# Mutating a nanobody against a Nocardia DUF3168 protein

The target, a DUF3168 domain-containing protein from Nocardia: MPRYPNVHEVLIALLSPIASTVKARRPAQPLPYNVVRRIGGNEDGITDRPVVRVDTYAATDERAEQLKEACRQRITESGGTLVGTILIDFAHEVSGGMDALASEPSDHRQSAVYQMSFRAS

The starting nanobody: QVQLQESGGGLEQAGDSLRLSCAASGLTSSNYMLGWFRQAPGKEREFVAYINLDFGGTYYTNSVKGRFTISRDNAKNTVYLQMNSLKPEDTAVYYCARARPNSPNLGPSGFDYWGQGTQVTVSS

Co-folded model of the target and the binder:
């Protein structure tokens, strides 16, 4: 069976240089930070094409939007590059940010959805 | 006009600590990402640590995790590399570098401005 890269680990490595990046939100996590989750996508035995959501959290809506834009640029420019030993074939934004209330009143969240592509190793 | 100047290198014994500084000037509004690299004799320059001066993100190569801490001062134009539990394998010239805007590359080609380097030597 082909073995594909773990997209959560790829995104953590790609985005942690911008801000703290985790797979699951924890109570009282220091701001700002990103949460990354695979929400779909298919593989065909050669290529995996995960659909991932990146949630960015900050103290204000403006700061959350700025963090989202920094993450968007880093993700969308990552196609054809290596993260560690893993080649990212492509990475594209499929939906833009949305304002949403976070579970804590002082937290502001922006969300964006990307599709990425990886070959089996 | 970006200028980077490292300081704080020296000779230490294994197990000791040392703090390097990188003073930066001429930074633009390009995410303000700075990194530390090191180069041992006869080896290629390797990534050590990285900090985003705007959003506070940090990243470390595996061999230094838990021992080294990258940080910044409140003025946001100086970064520090706190090196604890030093080992002889940490001996190298340490360079401060500015990341190319929006580049995901953590290799040397992902960085467009470099300091002159500061020598760290760790004896056993």
């Amino acid at each position: 069976m082909p073995r594909y890269p773990n997209v959560h680990e790829v995104l953590i490595a790609l985005l942690s240089p911008i801000a703290s990046t985790v797979k699951a939100r924890r109570p009282a996590q220091p701001l700002p930070y990103n949460v990354v989750r695979r929400i779909g996508g298919n593989e065909d035995g050669i290529t995996d094409r995960p659909v991932v959501r990146v949630d960015t959290y900050a103290a204000t809506d403006e700061r959350a939007e700025q963090l989202k834009e920094a993450c968007r640029q880093r993700i969308t420019e990552s196609g054809g590059t290596l993260v560690g030993t893993i080649l990212i074939d492509f990475a594209h934004e499929v939906s833009g940010g949305m304002d949403a209330l976070a579970s804590e009143p002082s937290d502001h969240r922006q969300s964006a959805v990307y599709q990425m592509s990886f070959r089996a190793s | 006009q970006v200028q980077l100047q490292e300081s704080g290198g020296g000779l230490e014994q294994a197990g000791d600590s040392l703090r390097l500084s990188c003073a930066a000037s001429g930074l633009t509004s390009s995410n303000y990402m700075l990194g530390w690299f090191r180069q041992a004799p006869g080896k290629e320059r390797e990534f050590v640590a990285y900090i985003n001066l705007d959003f506070g993100g940090t990243y470390y190569t595996n061999s230094v995790k838990g021992r080294f801490t990258i940080s910044r001062d409140n003025a946001k134009n100086t970064v520090y590399l706190q090196m604890n539990s030093l080992k002889p394998e940490d001996t190298a010239v340490y360079y401060c570098a500015r990341a190319r805007p929006n580049s995901p590359n953590l290799g040397p080609s992902g960085f467009d401005y470099w300091g002159q380097g500061t020598q760290v030597t760790v004896s056993s």

The target site comprises helical residues S16, P17, I18, R63, Q66, L67, A70 and R74, and loop residues A19, S20 and P32. Numbering is sequential along each chain, with no antibody scheme. All structures and outcomes here come from computation, not measurement.

Every mutation is in the nanobody. Each candidate is built on the current lead, initially the starting sequence, and compared with it.

## N to I at position 52

Problem: N52, in CDR2, rests against target I18. Would I be expected to raise or lower binding?

Solution: Lower it sharply, most likely. No reliable pose emerges. The site may need the small polar amide, which I replaces with branched hydrocarbon.

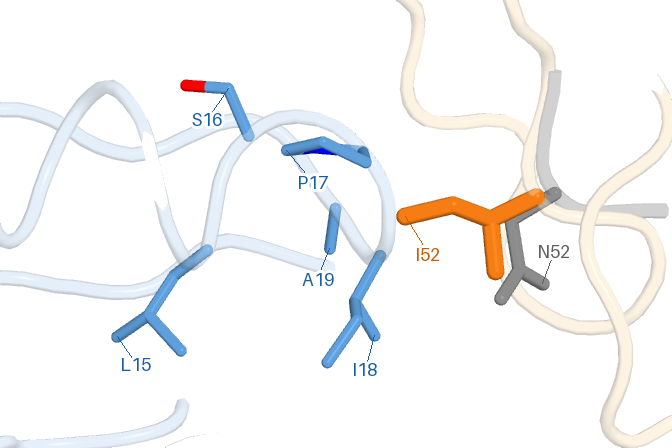
N to I at position 52, overlaid on the earlier pose near target P17 and I18, with the old side chain gray, the new orange and target residues blue. Each close-up shows one of several predicted models, with close polar atoms joined by dashes; the text follows the consensus of the predictions, so the two can differ.

## G to H at position 56, G to S at position 57

Problem: G56 grazes target I18, and G57 forms a backbone-to-backbone hydrogen bond with it. Where does this candidate stand in predicted binding?

Solution: Behind the current lead, with no dependable pose. Added side chains may crowd this turn, but neither mutation can be singled out.

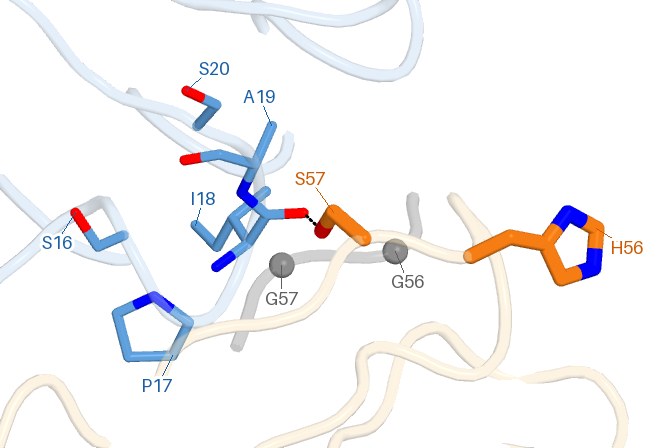
G to H at position 56 and G to S at position 57, near target S16 through S20.

## Y to V at position 59

Problem: Y59, in CDR2, lies against target A13 and P17. If you tried V, what binding outcome would you anticipate?

Solution: A large predicted improvement, making this the current lead. V59 keeps only P17. Nanobody N52 gains a hydrogen bond to that proline's backbone, while nanobody N102 and S103 lose theirs to target Q73 and R74. The smaller side chain may let CDR2 settle closer.

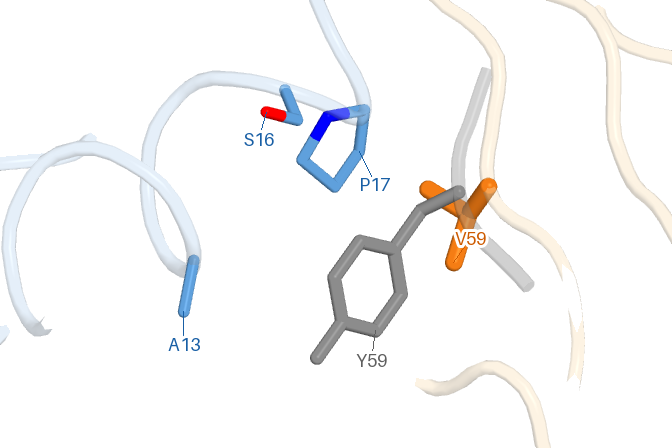
Y to V at position 59, beside target A13, S16 and P17.

## S to R at position 109

Problem: S109, in CDR3, has no lasting target contact. Is modelled binding lower or higher with R?

Solution: Neither; it is essentially the same, and the current lead stays. R109 makes no lasting contact either, so its charge presumably finds no partner.

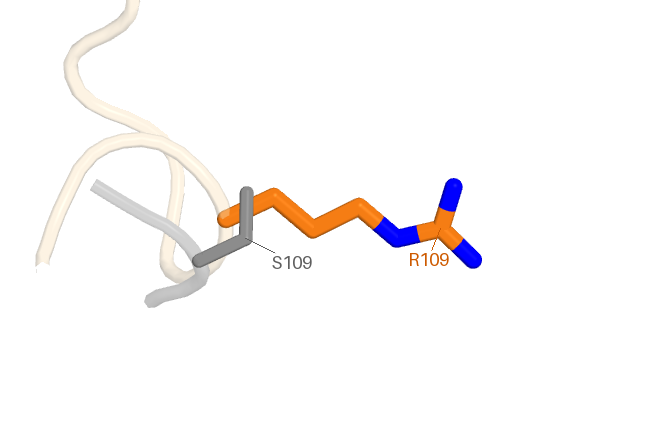
S to R at position 109, with no target residue close enough to draw.

## G to F at position 57, P to G at position 104

Problem: G57 bonds to the backbone of target I18; P104, in CDR3, now has no stable contact. Should these mutations raise or lower predicted binding?

Solution: Lower it greatly, with no trustworthy pose. A ring could obstruct the backbone pairing, and G could loosen CDR3; their effects are not separated.

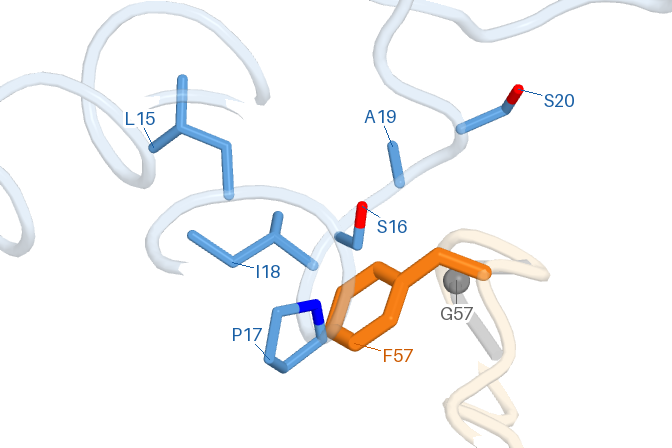
G to F at position 57, overlaid on the earlier pose near target L15 through S20.

## Y to R at position 50, F to V at position 55

Problem: Y50 lies on target P17 and hydrogen-bonds to its backbone. F55 nestles among target I18, A19, P32, R63, Q66 and L67. Where does this candidate stand in computed binding?

Solution: Far behind the current lead, and its placement is uncertain. Losing either aromatic ring could plausibly undo the hydrophobic fit.

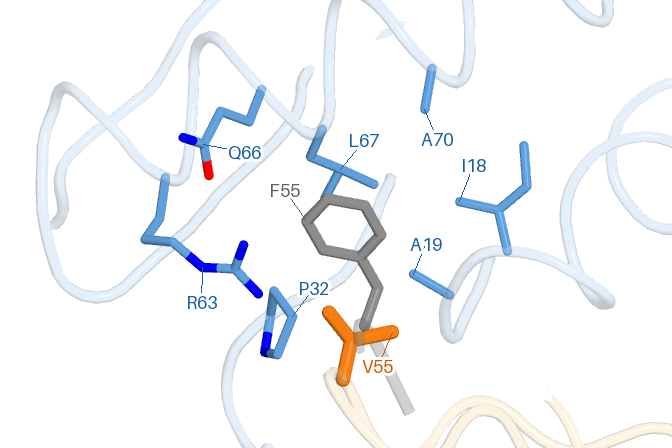
F to V at position 55, overlaid on the earlier pose among target I18, P32, R63 and L67.

## G to Y at position 57

Problem: G57 pairs with the backbone of target I18. What would you anticipate for binding with Y?

Solution: A steep predicted decline, without a reliable pose. This mutation comes alone, suggesting that the close backbone approach leaves no room for a ring.

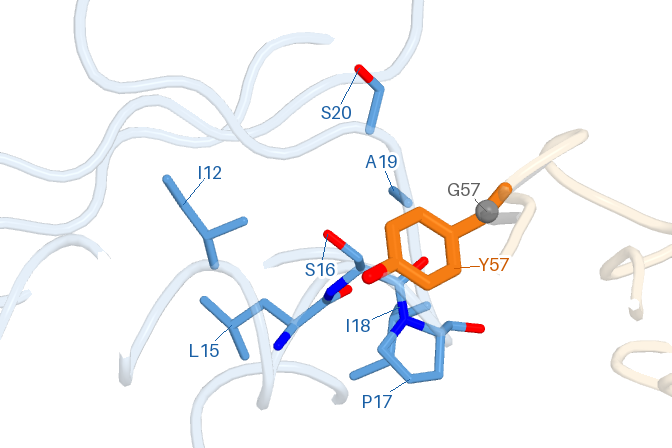
G to Y at position 57, overlaid on the earlier pose near target L15 through S20.

## G to R at position 57

Problem: Is predicted binding lower or higher when flexible R replaces G57, the backbone partner of target I18?

Solution: Much lower. The pose shifts, and R57 trades the I18 bond for one to the target S16 backbone, plus contact with P17. Nanobody D54 loses its salt bridge to target R63. Even a flexible side chain apparently displaces the loop.

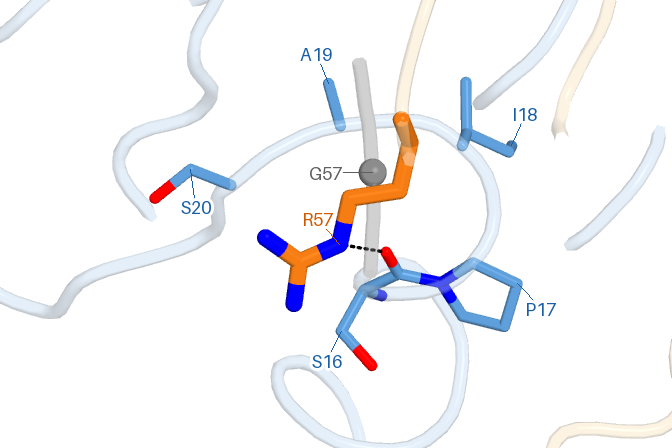
G to R at position 57, near target S16 through S20.

## G to W at position 56

Problem: G56 only brushes target I18. Would W be expected to raise or lower binding?

Solution: Lower it, most likely. W56 merely skims target I18, L31 and P32. It buries little and may strain a turn suited to glycine.

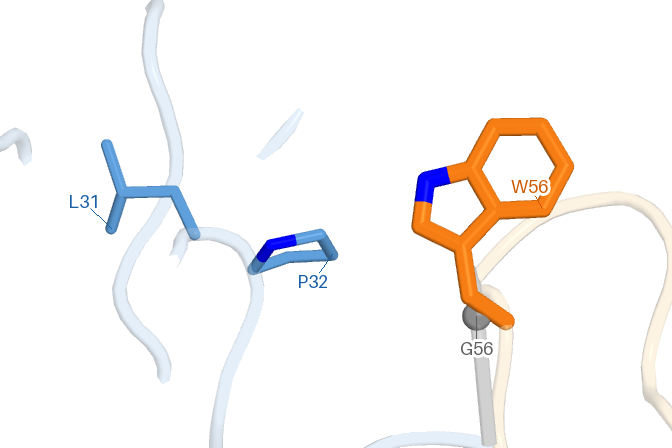
G to W at position 56, beside target L31 and P32.

## D to W at position 54, F to I at position 55

Problem: D54 holds target R63 through a salt bridge and its own backbone's hydrogen bond. F55 fills the neighbouring hollow around target I18 and L67. Where does this candidate stand in predicted binding?

Solution: Far behind the current lead, with no credible pose. Both the negative charge and the flat ring at 55 are gone, and either loss could matter.

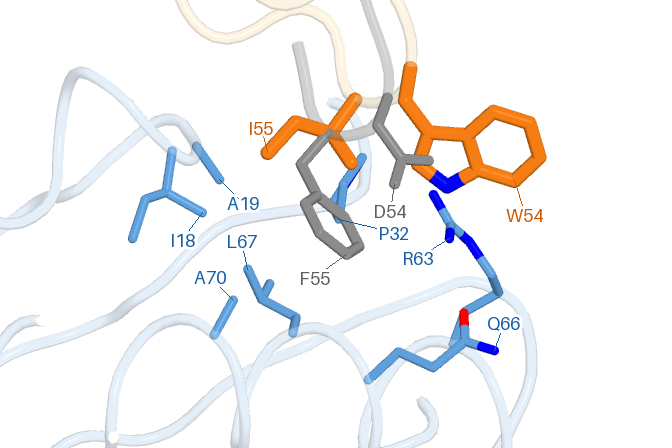
D to W at position 54 and F to I at position 55, overlaid on the earlier pose near target I18, R63 and L67.

## P to Y at position 104

Problem: P104 has no persistent hold on the target. If you tried Y, what binding outcome would you anticipate?

Solution: A predicted improvement, and this becomes the current lead. Y104 lies against target P17, I18 and R74. Its ring probably adds useful burial, since aromatics suit both hydrophobic surfaces and arginine.

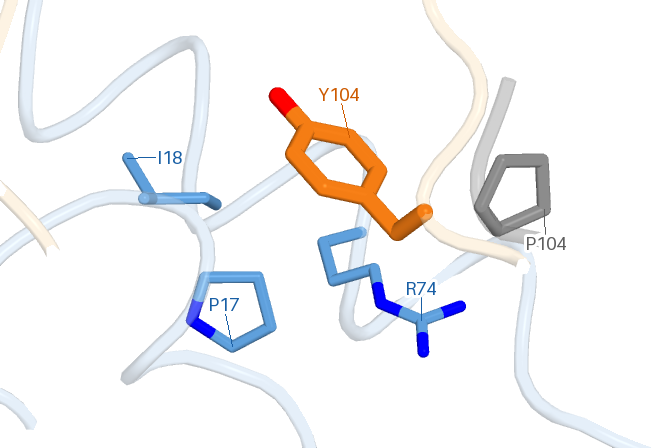
P to Y at position 104, beside target P17, I18 and R74.

## G to A at position 57

Problem: G57 still bonds to the target I18 backbone. Is computed binding lower or higher with A?

Solution: Much lower. A57 touches target P17, I18 and A19 but loses the hydrogen bond, and nanobody T58 loses its backbone bond to target S16. Even a methyl group seems to pry the backbones apart.

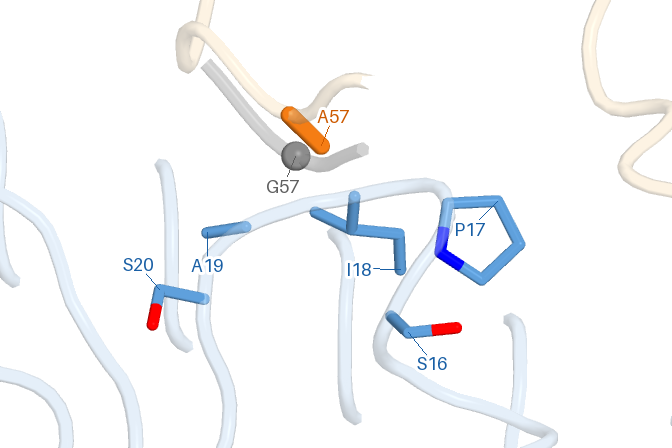
G to A at position 57, near target S16 through S20.

## G to A at position 57, Y to P at position 104

Problem: G57 pairs with target I18, while Y104 covers target P17, I18 and R74. Should these mutations raise or lower modelled binding?

Solution: Lower it substantially. A57 touches target I18 and A19, P104 meets target L14 and T81, and the backbone bonds from positions 57 and 58 vanish. A57 alone already brings a large predicted loss, and restoring P does not rescue it.

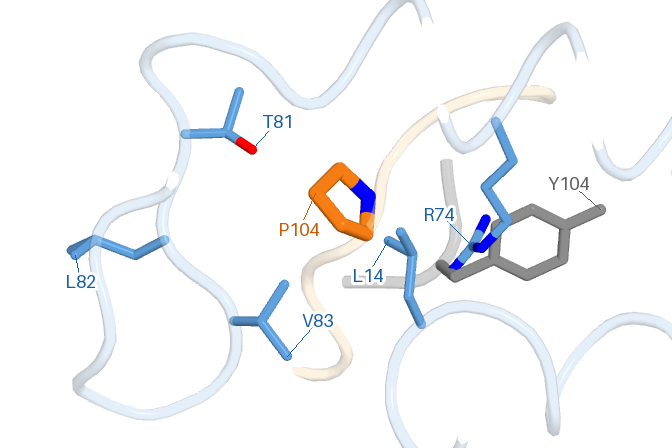
Y to P at position 104, with the old binder overlaid on the new pose near target L14, R74 and T81.

## D to E at position 54

Problem: D54 makes a salt bridge and a backbone hydrogen bond with target R63. Where does the E candidate stand in predicted binding?

Solution: Level with the current lead, which stays. E54 keeps both interactions, so the flexible arginine apparently accommodates either acid.

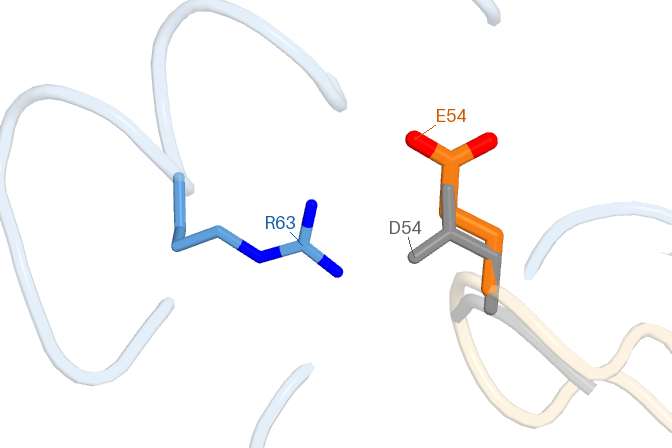
D to E at position 54, beside target R63.

## M to R at position 33, D to E at position 54

Problem: M33, in CDR1, has no sustained target contact, and D54 pairs with target R63. What would you anticipate for binding with both mutations?

Solution: A predicted improvement, so both enter the current lead. E54 retains the R63 interactions, while R33 makes no lasting contact. E54 alone changed little, which points to R33 or the combination, but the contacts do not explain the gain.

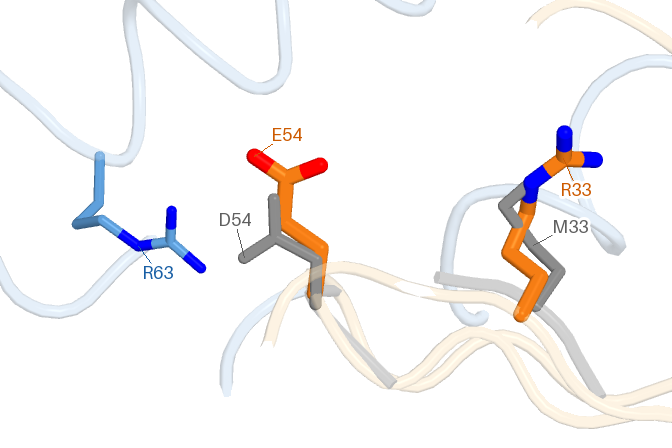
M to R at position 33 and D to E at position 54, with target R63.

## F to L at position 55

Problem: F55 sits among target I18, A19, P32, R63, Q66 and L67. Is predicted binding lower or higher with L?

Solution: Lower. L55 keeps only I18, although nanobody E54 gains a hydrogen bond to target Q66. A smaller aliphatic side chain probably underfills the hollow.

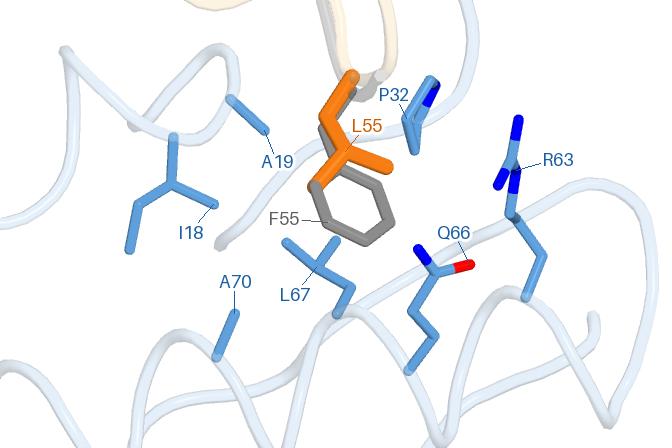
F to L at position 55, among target I18, P32, R63, Q66 and L67.

## What this target wants from a binder

The best design overall carries M to R at position 33, D to E at position 54, Y to V at position 59 and P to Y at position 104. Its interface is modelled with confidence, and its predicted binding far exceeds the start's.

Its sequence: QVQLQESGGGLEQAGDSLRLSCAASGLTSSNYRLGWFRQAPGKEREFVAYINLEFGGTVYTNSVKGRFTISRDNAKNTVYLQMNSLKPEDTAVYYCARARPNSYNLGPSGFDYWGQGTQVTVSS

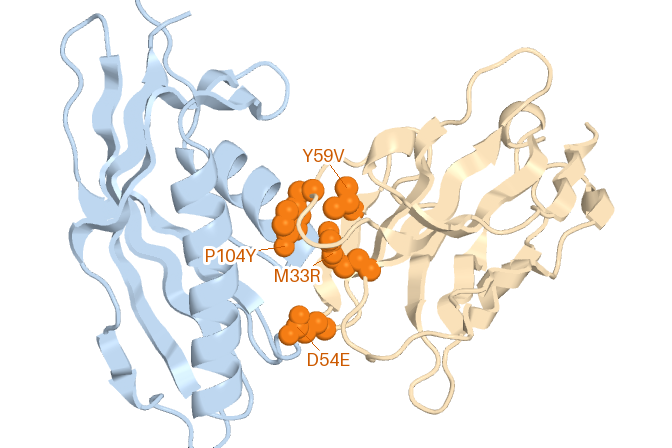
The final complex, with the target pale blue, the nanobody pale orange and side chains that differ from the start as orange spheres.

The predictions favor an interface carried mainly by CDR2. G57 and T58 pair with the backbone of target I18 and S16, while Y50 and polar N52 hydrogen-bond to the same stretch. Position 55 prefers an aromatic ring in the hollow by target I18, P32 and L67, and either acid at 54 suits target R63. Compact V at 59 fits against target P17, and aromatic Y at 104 extends the interface to target R74. R at 33, alongside E54, is favored for unclear reasons.

The predictions argue against every side chain tried at 57, even a methyl, as well as bulk at 56, hydrophobic I at 52 and smaller aliphatic residues at 55.